# A helical minibinder against a bacterial peptidase M15A domain

Target, a bacterial peptidase M15A C-terminal domain-containing protein: MRSSNFIDWSKIKFFNKKEFKCRCCGNSNISANLVLKLDLARELAETPFIITSGYRCPKHNQEVGGVKDSAHVHGLAVDIAVPDNVARLNILRGLIIAGFRRIGIGKDFIHADIDKSKPNNLWLYPSKAGQAKDK

Starting binder, 69 residues: MSLFEAFSSLAKEVLSSSSSLSEEEFKIELIRLVNIFMDDDDDEEDLYKMHEQIMLFISLYRRRRRRRR

Predicted starting complex, target first:
């Protein structure tokens, strides 16, 4: 396996490697640029970022209904739990100011990614179970 | 002058004039500088250095505010 860039987790204030693991295979091929920007966003937001999805291997991505070219498969995305509207506001504000330009709004989560192959965008996920999953 | 050295010089100016800024305003100004210097650039080393400096400066800002109060 080609080795990925090393992330010096001792320089990351708010997150550790385990938070970004694929739940299927346990790999944590997450981008250093993503984690560093996320750390800045967390500092601004002043609220916990609960990571519900980070890196997804291709099989896990398919299982959760993700698109084939999902930023999660490339380690360029996170989903952050949103327990209430105040948290939604604070997380969103932190992400935008920290330079995230690709943000998806779900009912109980926010998706953010740094995928340069896709245009800057703010989008809404369908609001209920049974809708297409574009995570 | 390197990209990080340019960033660092401006970040020091923000810190030195920070007595007129709230903590939130101070953090926003520092992080805005990161966005200016790291526009779609893939230079992870510079981002590590800028991140480290920002976290240090936020810590220093908080210490100054406690002493002044």
């Amino acid at each position: 396996m080609r080795s990925s860039n090393f992330i010096d987790w001792s320089k990351i204030k708010f997150f550790n490697k385990k938070e970004f693991k694929c739940r299927c295979c346990g790999n944590s091929n997450i981008s250093a640029n993503l984690v560093l920007k996320l750390d800045l966003a967390r500092e601004l937001a002043e609220t916990p970022f609960i990571i519900t999805s980070g890196y997804r291997c291709p099989k896990h991505n398919q299982e959760v209904g993700g698109v084939k070219d999902s930023a999660h498969v490339h380690g360029l995305a996170v989903d952050i739990a949103v327990p209430d509207n105040v948290a939604r506001l604070n997380i969103l504000r932190g992400l935008i100011i920290a330079g995230f330009r690709r943000i998806g709004i779900g009912k109980d989560f926010i998706h953010a990614d740094i995928d340069k192959s896709k245009p800057n965008n703010l989008w809404l996920y369908p609001s209920k179970a049974g809708q297409a999953k574009d995570k | 002058m390197s990209l990080f050295e340019a960033f660092s010089s401006l970040a020091k100016e923000v810190l030195s004039s920070s007595s007129s800024l709230s903590e939130e305003e101070f953090k926003i100004e520092l992080i805005r500088l990161v966005n200016i210097f790291m526009d779609d650039d893939d230079d992870e080393e510079d981002l590590y250095k800028m991140h480290e400096q920002i976290m240090l400066f936020i810590s220093l800002y908080r210490r100054r505010r406690r002493r002044r109060r």

The site is mostly helical. Target L36, L40, L44, I97 and A98 form a nonpolar strip, bordered by acidic D39, E43 and E46 and basic K11, K13, K37, R93 and K116. The binder meets it with helices 2 and 3 and the acidic loop between them. All structures and changes in binding here are computed, not measured.

Each candidate is made from the baseline, the best design so far, and compared with it.

## Helix 2 and the charged rim

Binder I31, in helix 2, rests on target L40, L44 and I97. Introduced into this binder, I31->F is a predicted setback for binding. The ring keeps those partners and adds target A98, but binder K27 loses its packing and hydrogen bond with target E43. The extra bulk probably disturbs how the helix sits.

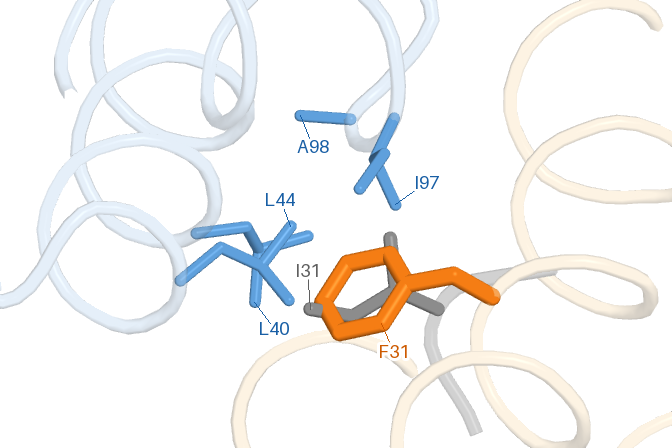
I31->F beside target L40, L44, I97 and A98, with the old side chain gray, the new one orange and target residues blue. These views use one predicted model apiece and draw its polar contacts as dashes; the text follows the consensus of the predictions, so the two can differ.

One turn away, binder K27 forms salt bridges with target E43 and E46, packs against E43 and hydrogen-bonds to its backbone. After K27->S, the binder is expected to match the baseline in affinity. Serine finds no lasting partner, and the binder shifts, bringing its V34 onto target A98 and its F37 onto target L36. These contacts may compensate. The baseline keeps lysine.

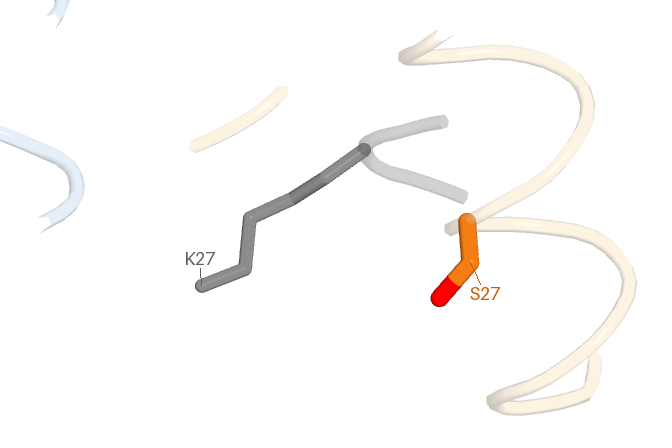
K27->S, with the old binder overlaid on the new pose.

In helix 3, binder R62 pairs with target E43 while lying near the like charge of target K13. R62->Q appears inconsequential for predicted binding. Glutamine only grazes E43, so an attraction and a repulsion disappear together and may roughly cancel. Arginine stays.

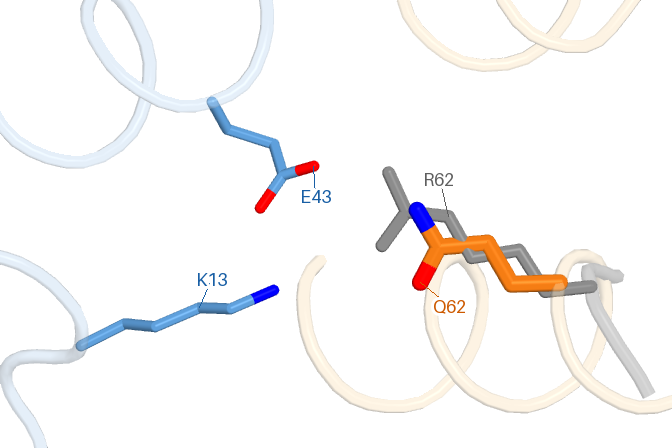
R62->Q with target K13 and E43.

Binder E24, early in helix 2, makes a salt bridge with target R93. The computed effect of E24->Q on binding, judged against the baseline, is an improvement. Glutamine trades the bridge for a hydrogen bond to the backbone of target L44, and binder I31 now also reaches target A98. An amide can donate a hydrogen bond where a carboxylate cannot, and losing a negative charge near target E46 plausibly helps too. This candidate becomes the baseline.

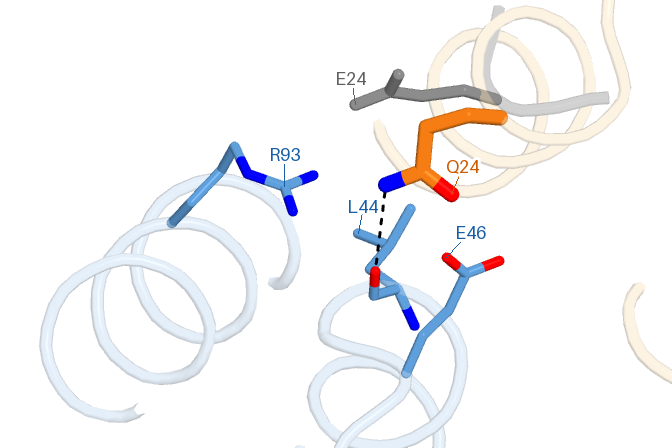
E24->Q with target L44, E46 and R93.

Binder R62 still bridges to target E43 beside target K13. The binder with R62->F is predicted to bind far less avidly than the baseline. Phenylalanine hardly contacts E43, and a new salt bridge from binder D41 to target K116 does not rescue it. Glutamine also gave up the E43 bridge, so the likelier problem is a wholly nonpolar ring in charged surroundings.

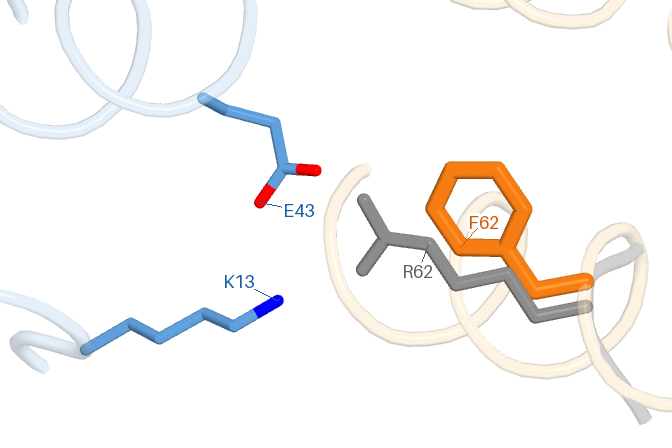
R62->F with target K13 and E43.

## The connecting loop

Binder M38 lies in the loop and has no persistent target contact. In the model, introducing M38->F is a setback for binding. Phenylalanine finds no partner either. Binder D40 gains contacts with target N33, K37 and I114, while binder I31 leaves target L40 and A98, and binder L47 leaves target L36. The cost seems indirect, with a rearranged loop loosening the nonpolar packing of both helices.

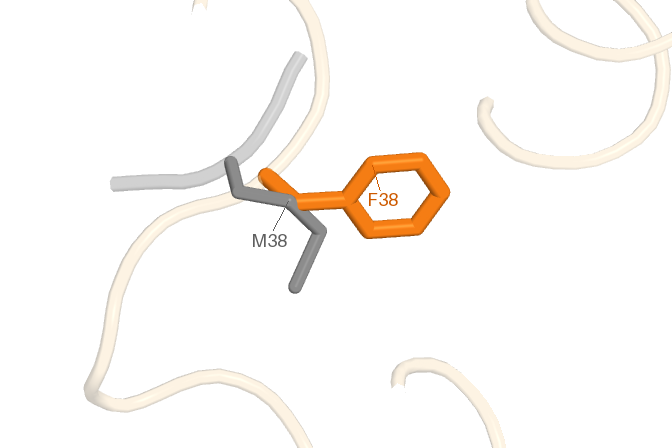
M38->F in the binder's loop.

Further along the loop, binder D42 just brushes target N33. After D42->L, predicted affinity is on a par with the baseline. Leucine makes no stable contact, although binder M38 settles against target K37. The aspartate seems to contribute little in this design, and the baseline is unchanged.

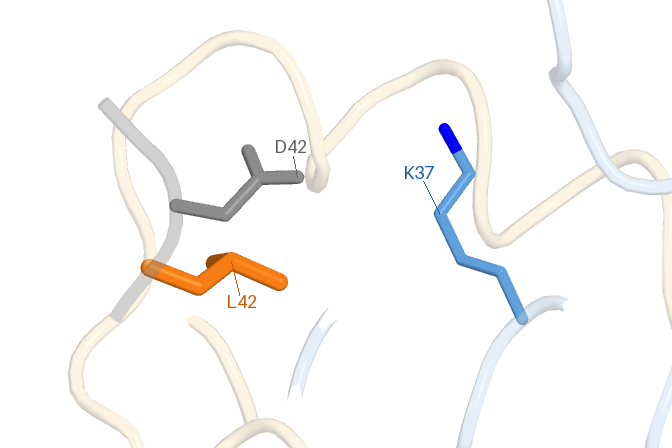
D42->L near target K37.

## Helix 3 and the adjoining loop

Binder I58, in helix 3, packs against target E43. I58->H appears detrimental to modelled binding. Histidine hydrogen-bonds to E43 and packs on both it and target L44, but the binder moves and its Q24 loses the hydrogen bond to the L44 backbone. The local gains apparently do not repay that change in seating.

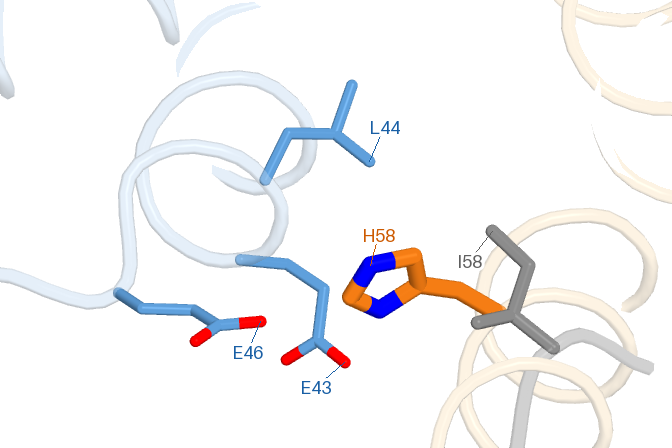
I58->H with target E43, L44 and E46, the old binder overlaid on the new pose.

A turn further on is binder R62, with its bridge to target E43 and its proximity to target K13. The predicted effect of R62->Y is neutral, and arginine is retained. Tyrosine makes only glancing contact with E43, just as phenylalanine did. Its hydroxyl may suit this polar rim better, but the contacts do not explain so wide a gap between the two rings.

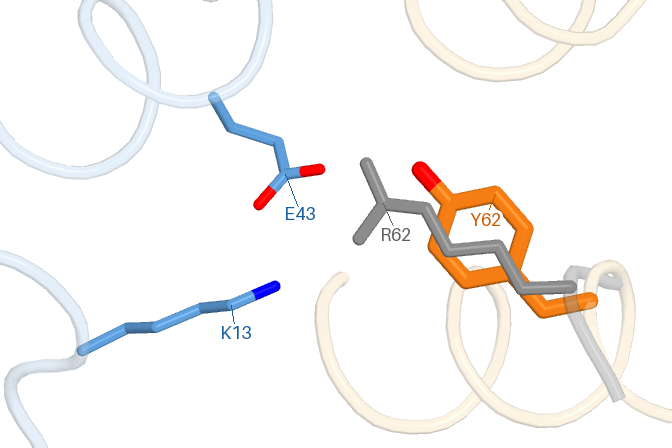
R62->Y with target K13 and E43.

Binder H51, in the middle of helix 3, packs on target L36, D39 and L40 and hydrogen-bonds to that aspartate. With H51->R, the binder is expected to bind far less avidly than the baseline. The complex can no longer be modelled with confidence, so there are no new contacts to trust. Presumably the compact imidazole fits a space that a long, charged arginine cannot, even with an acid nearby.

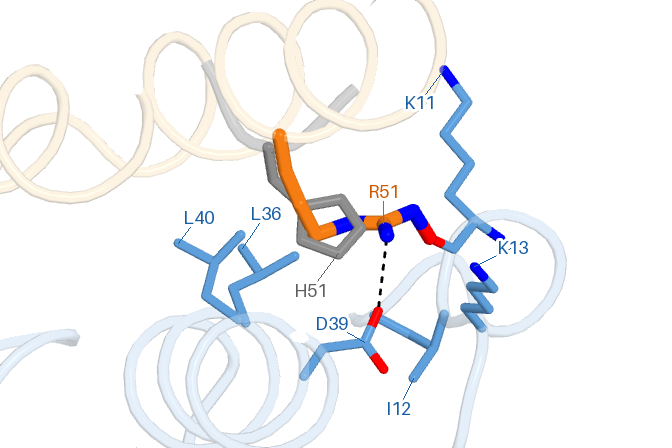
H51->R with target K11, I12, K13, L36, D39 and L40.

In the loop, binder D40 makes only marginal contact with target K116. Introducing D40->E is a neutral change for predicted binding. Glutamate keeps the charge, but its added reach finds no consistent partner, as one might expect of a mobile, exposed side chain. Aspartate stays.

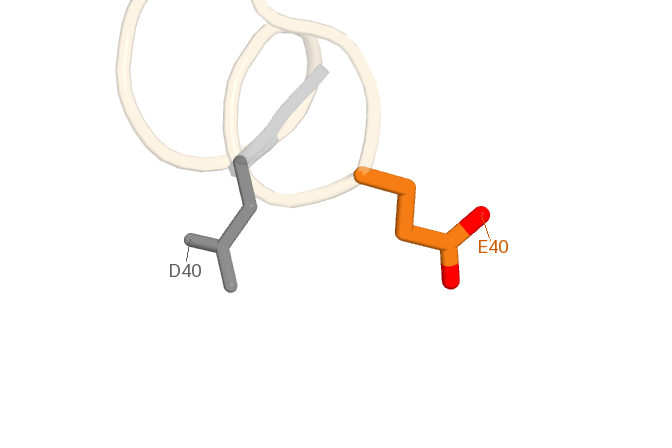
D40->E, with the old binder overlaid on the new pose.

Back in helix 3, binder R62 sits between its salt-bridge partner, target E43, and target K13. After R62->E, the binder shows a large computed loss in affinity. The glutamate lies near the like charge of target E46, the pose changes, and binder Q24 loses its hydrogen bond to target L44. Repulsion from the acidic patch is the likely cause. Across these variants, the position seems to tolerate a positive or neutral polar group, but neither an acid nor a purely nonpolar ring.

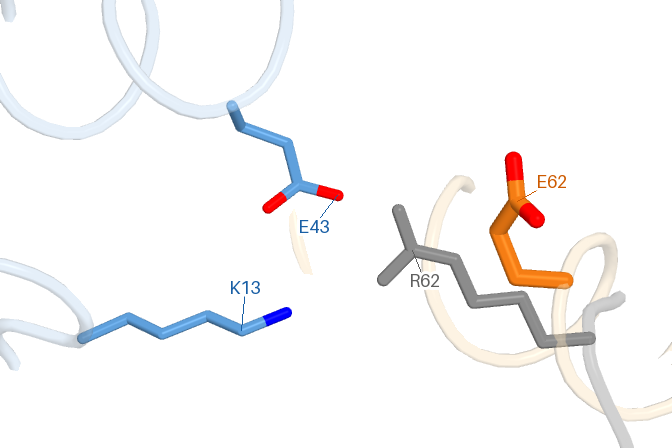
R62->E with target K13 and E43.

## Helix 2 opposite target I97

Binder N35, late in helix 2, hydrogen-bonds to the backbone of target I97. N35->G appears beneficial to predicted binding. Glycine lies only lightly against target I97, A98, G99 and R101. Binder I28 takes over from I31 in packing on target L44, and the backbone of binder D42 gains a hydrogen bond to target N33. Removing the side chain may let the helix and loop settle more comfortably, outweighing the lost bond. The mutation joins Q24 in the baseline.

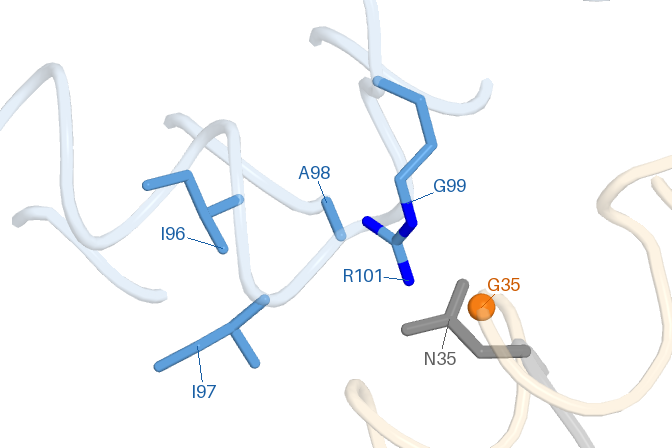
N35->G with target I96, I97, A98, G99 and R101.

One turn earlier, binder R32 scarcely touches target I97. Judged against this baseline, the predicted effect of R32->Y is a reduction in binding. Tyrosine is just as distant a neighbor of I97 and nothing else changes at the interface, so the contacts leave this loss unexplained.

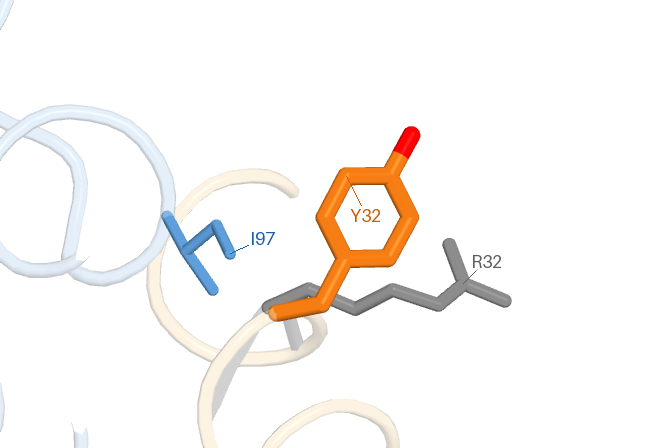
R32->Y beside target I97.

## The flanks of the nonpolar strip

Binder M55, in helix 3, now packs on target D39 and E43. The binder with M55->R should, by prediction, bind about as avidly as the baseline. Arginine forms salt bridges with both acids and a hydrogen bond to the backbone of target D39, but also presses against positively charged target K13. That repulsion and the cost of desolvating the charges may cancel the gain. Methionine remains.

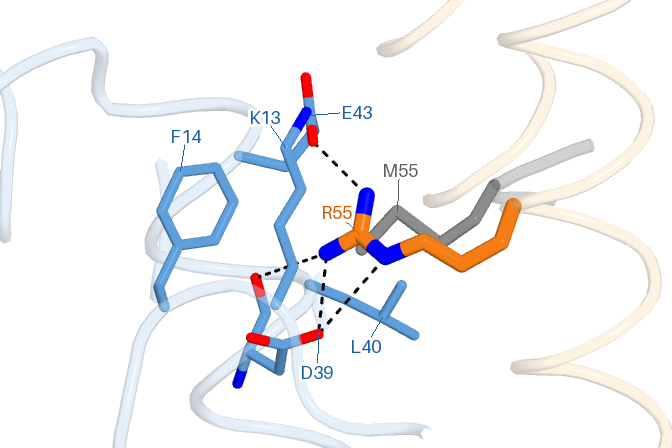
M55->R with target K13, F14, D39, L40 and E43.

Near the start of helix 3, binder L47 packs against target N33, L36 and K37. Introducing L47->Q is a major setback for modelled binding. Glutamine keeps only a faint touch on N33 and L36. Binder I28 also loses target L44, and binder I31 loses target A98. New salt bridges from the loop to target K37 and K116 do not make up for this, suggesting that leucine is a hydrophobic anchor for the wider interface.

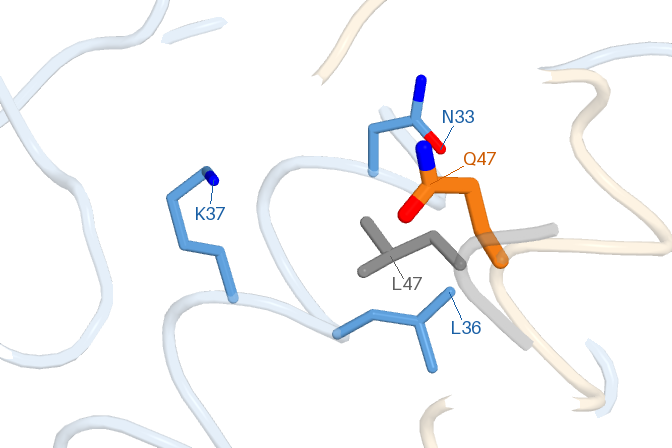
L47->Q with target N33, L36 and K37.

Binder E52, in helix 3, is only fleetingly in contact with target K11. After E52->D, affinity is predicted to stay level with the baseline. Aspartate packs against K11 and forms a salt bridge with it, and binder D39 pairs with target R101. Such peripheral ion pairs probably compete with water and yield little, so glutamate is kept.

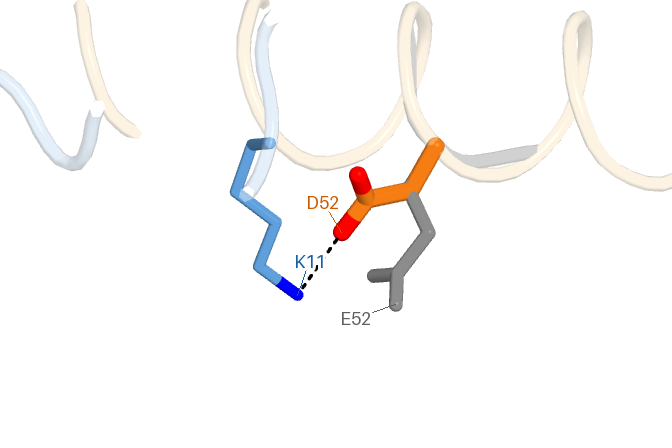
E52->D with target K11.

Early in helix 2, binder E23 lies close to the like charges of target E43 and E46. E23->D appears strongly detrimental to computed binding. Aspartate has no settled contact and the binder repositions, losing the hydrogen bonds from its Q24 to target L44 and from its K27 to target E43. Aspartate is a poorer helix former and may unsettle this end of the helix. Whatever the cause, removing an apparent repulsion is no guarantee of a gain.

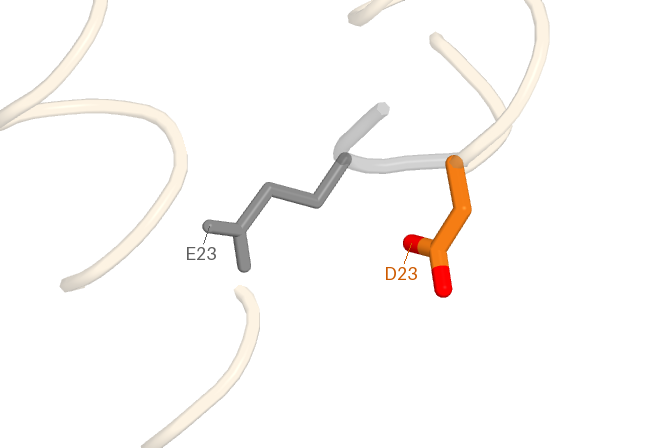
E23->D, with the old binder overlaid on the new pose.

Binder I28, in helix 2, rests on target L44 and I97. The expected effect of I28->M on binding is neutral. Methionine holds on to I97 and gives up L44, which binder I31 picks up again. The two binder positions seem able to share this patch, and the baseline keeps isoleucine.

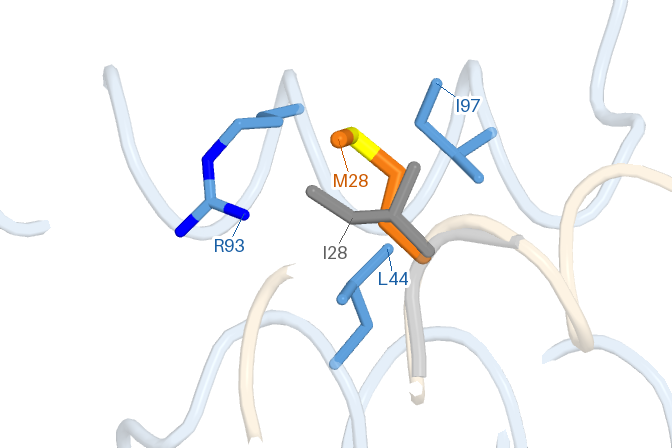
I28->M with target L44, R93 and I97.

## What the target wants

The best design carries E24->Q + N35->G. Its interface is confidently modelled, and it is predicted to bind far better than the starting binder.

Final binder: MSLFEAFSSLAKEVLSSSSSLSEQEFKIELIRLVGIFMDDDDDEEDLYKMHEQIMLFISLYRRRRRRRR

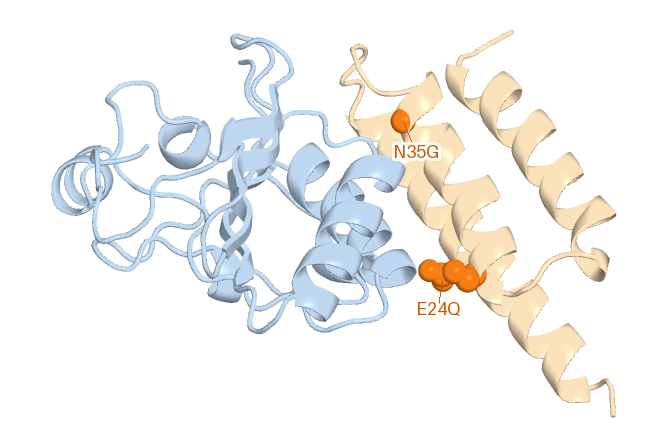
The whole final complex, with the target pale blue, the binder pale orange and the side chains changed from the start as orange spheres.

The predictions favor covering the target's nonpolar strip with moderately sized side chains. From helix 2, binder I28, I31 and V34 cover target L40, L44, I97 and A98. Methionine serves at 28, while phenylalanine does less well at 31. From helix 3, binder L47, Y48, H51 and I54 cover the stretch around target L36 and L40. Position 47 wants a hydrophobe, and 51 favors histidine, which both packs and hydrogen-bonds to target D39. Binder V34, Y48 and I54 were never mutated, so their roles rest on modelled contacts alone.

Around that core, the predictions favor a neutral amide at binder position 24, reaching the backbone of target L44, and glycine at 35, beside target I97 to G99. They also favor keeping binder E23 and I58, since the replacements tried there both move the binder. Position 62 accepts arginine, glutamine or tyrosine, and candidates that add salt bridges at 52 or 55 bring no predicted gain.

The changes to avoid most, in these models, are aspartate at binder position 23, glutamine at 47, arginine at 51, and glutamate or phenylalanine at 62. Aromatic replacements at 32 and 38 are also disfavored, although those positions make little or no contact with the target.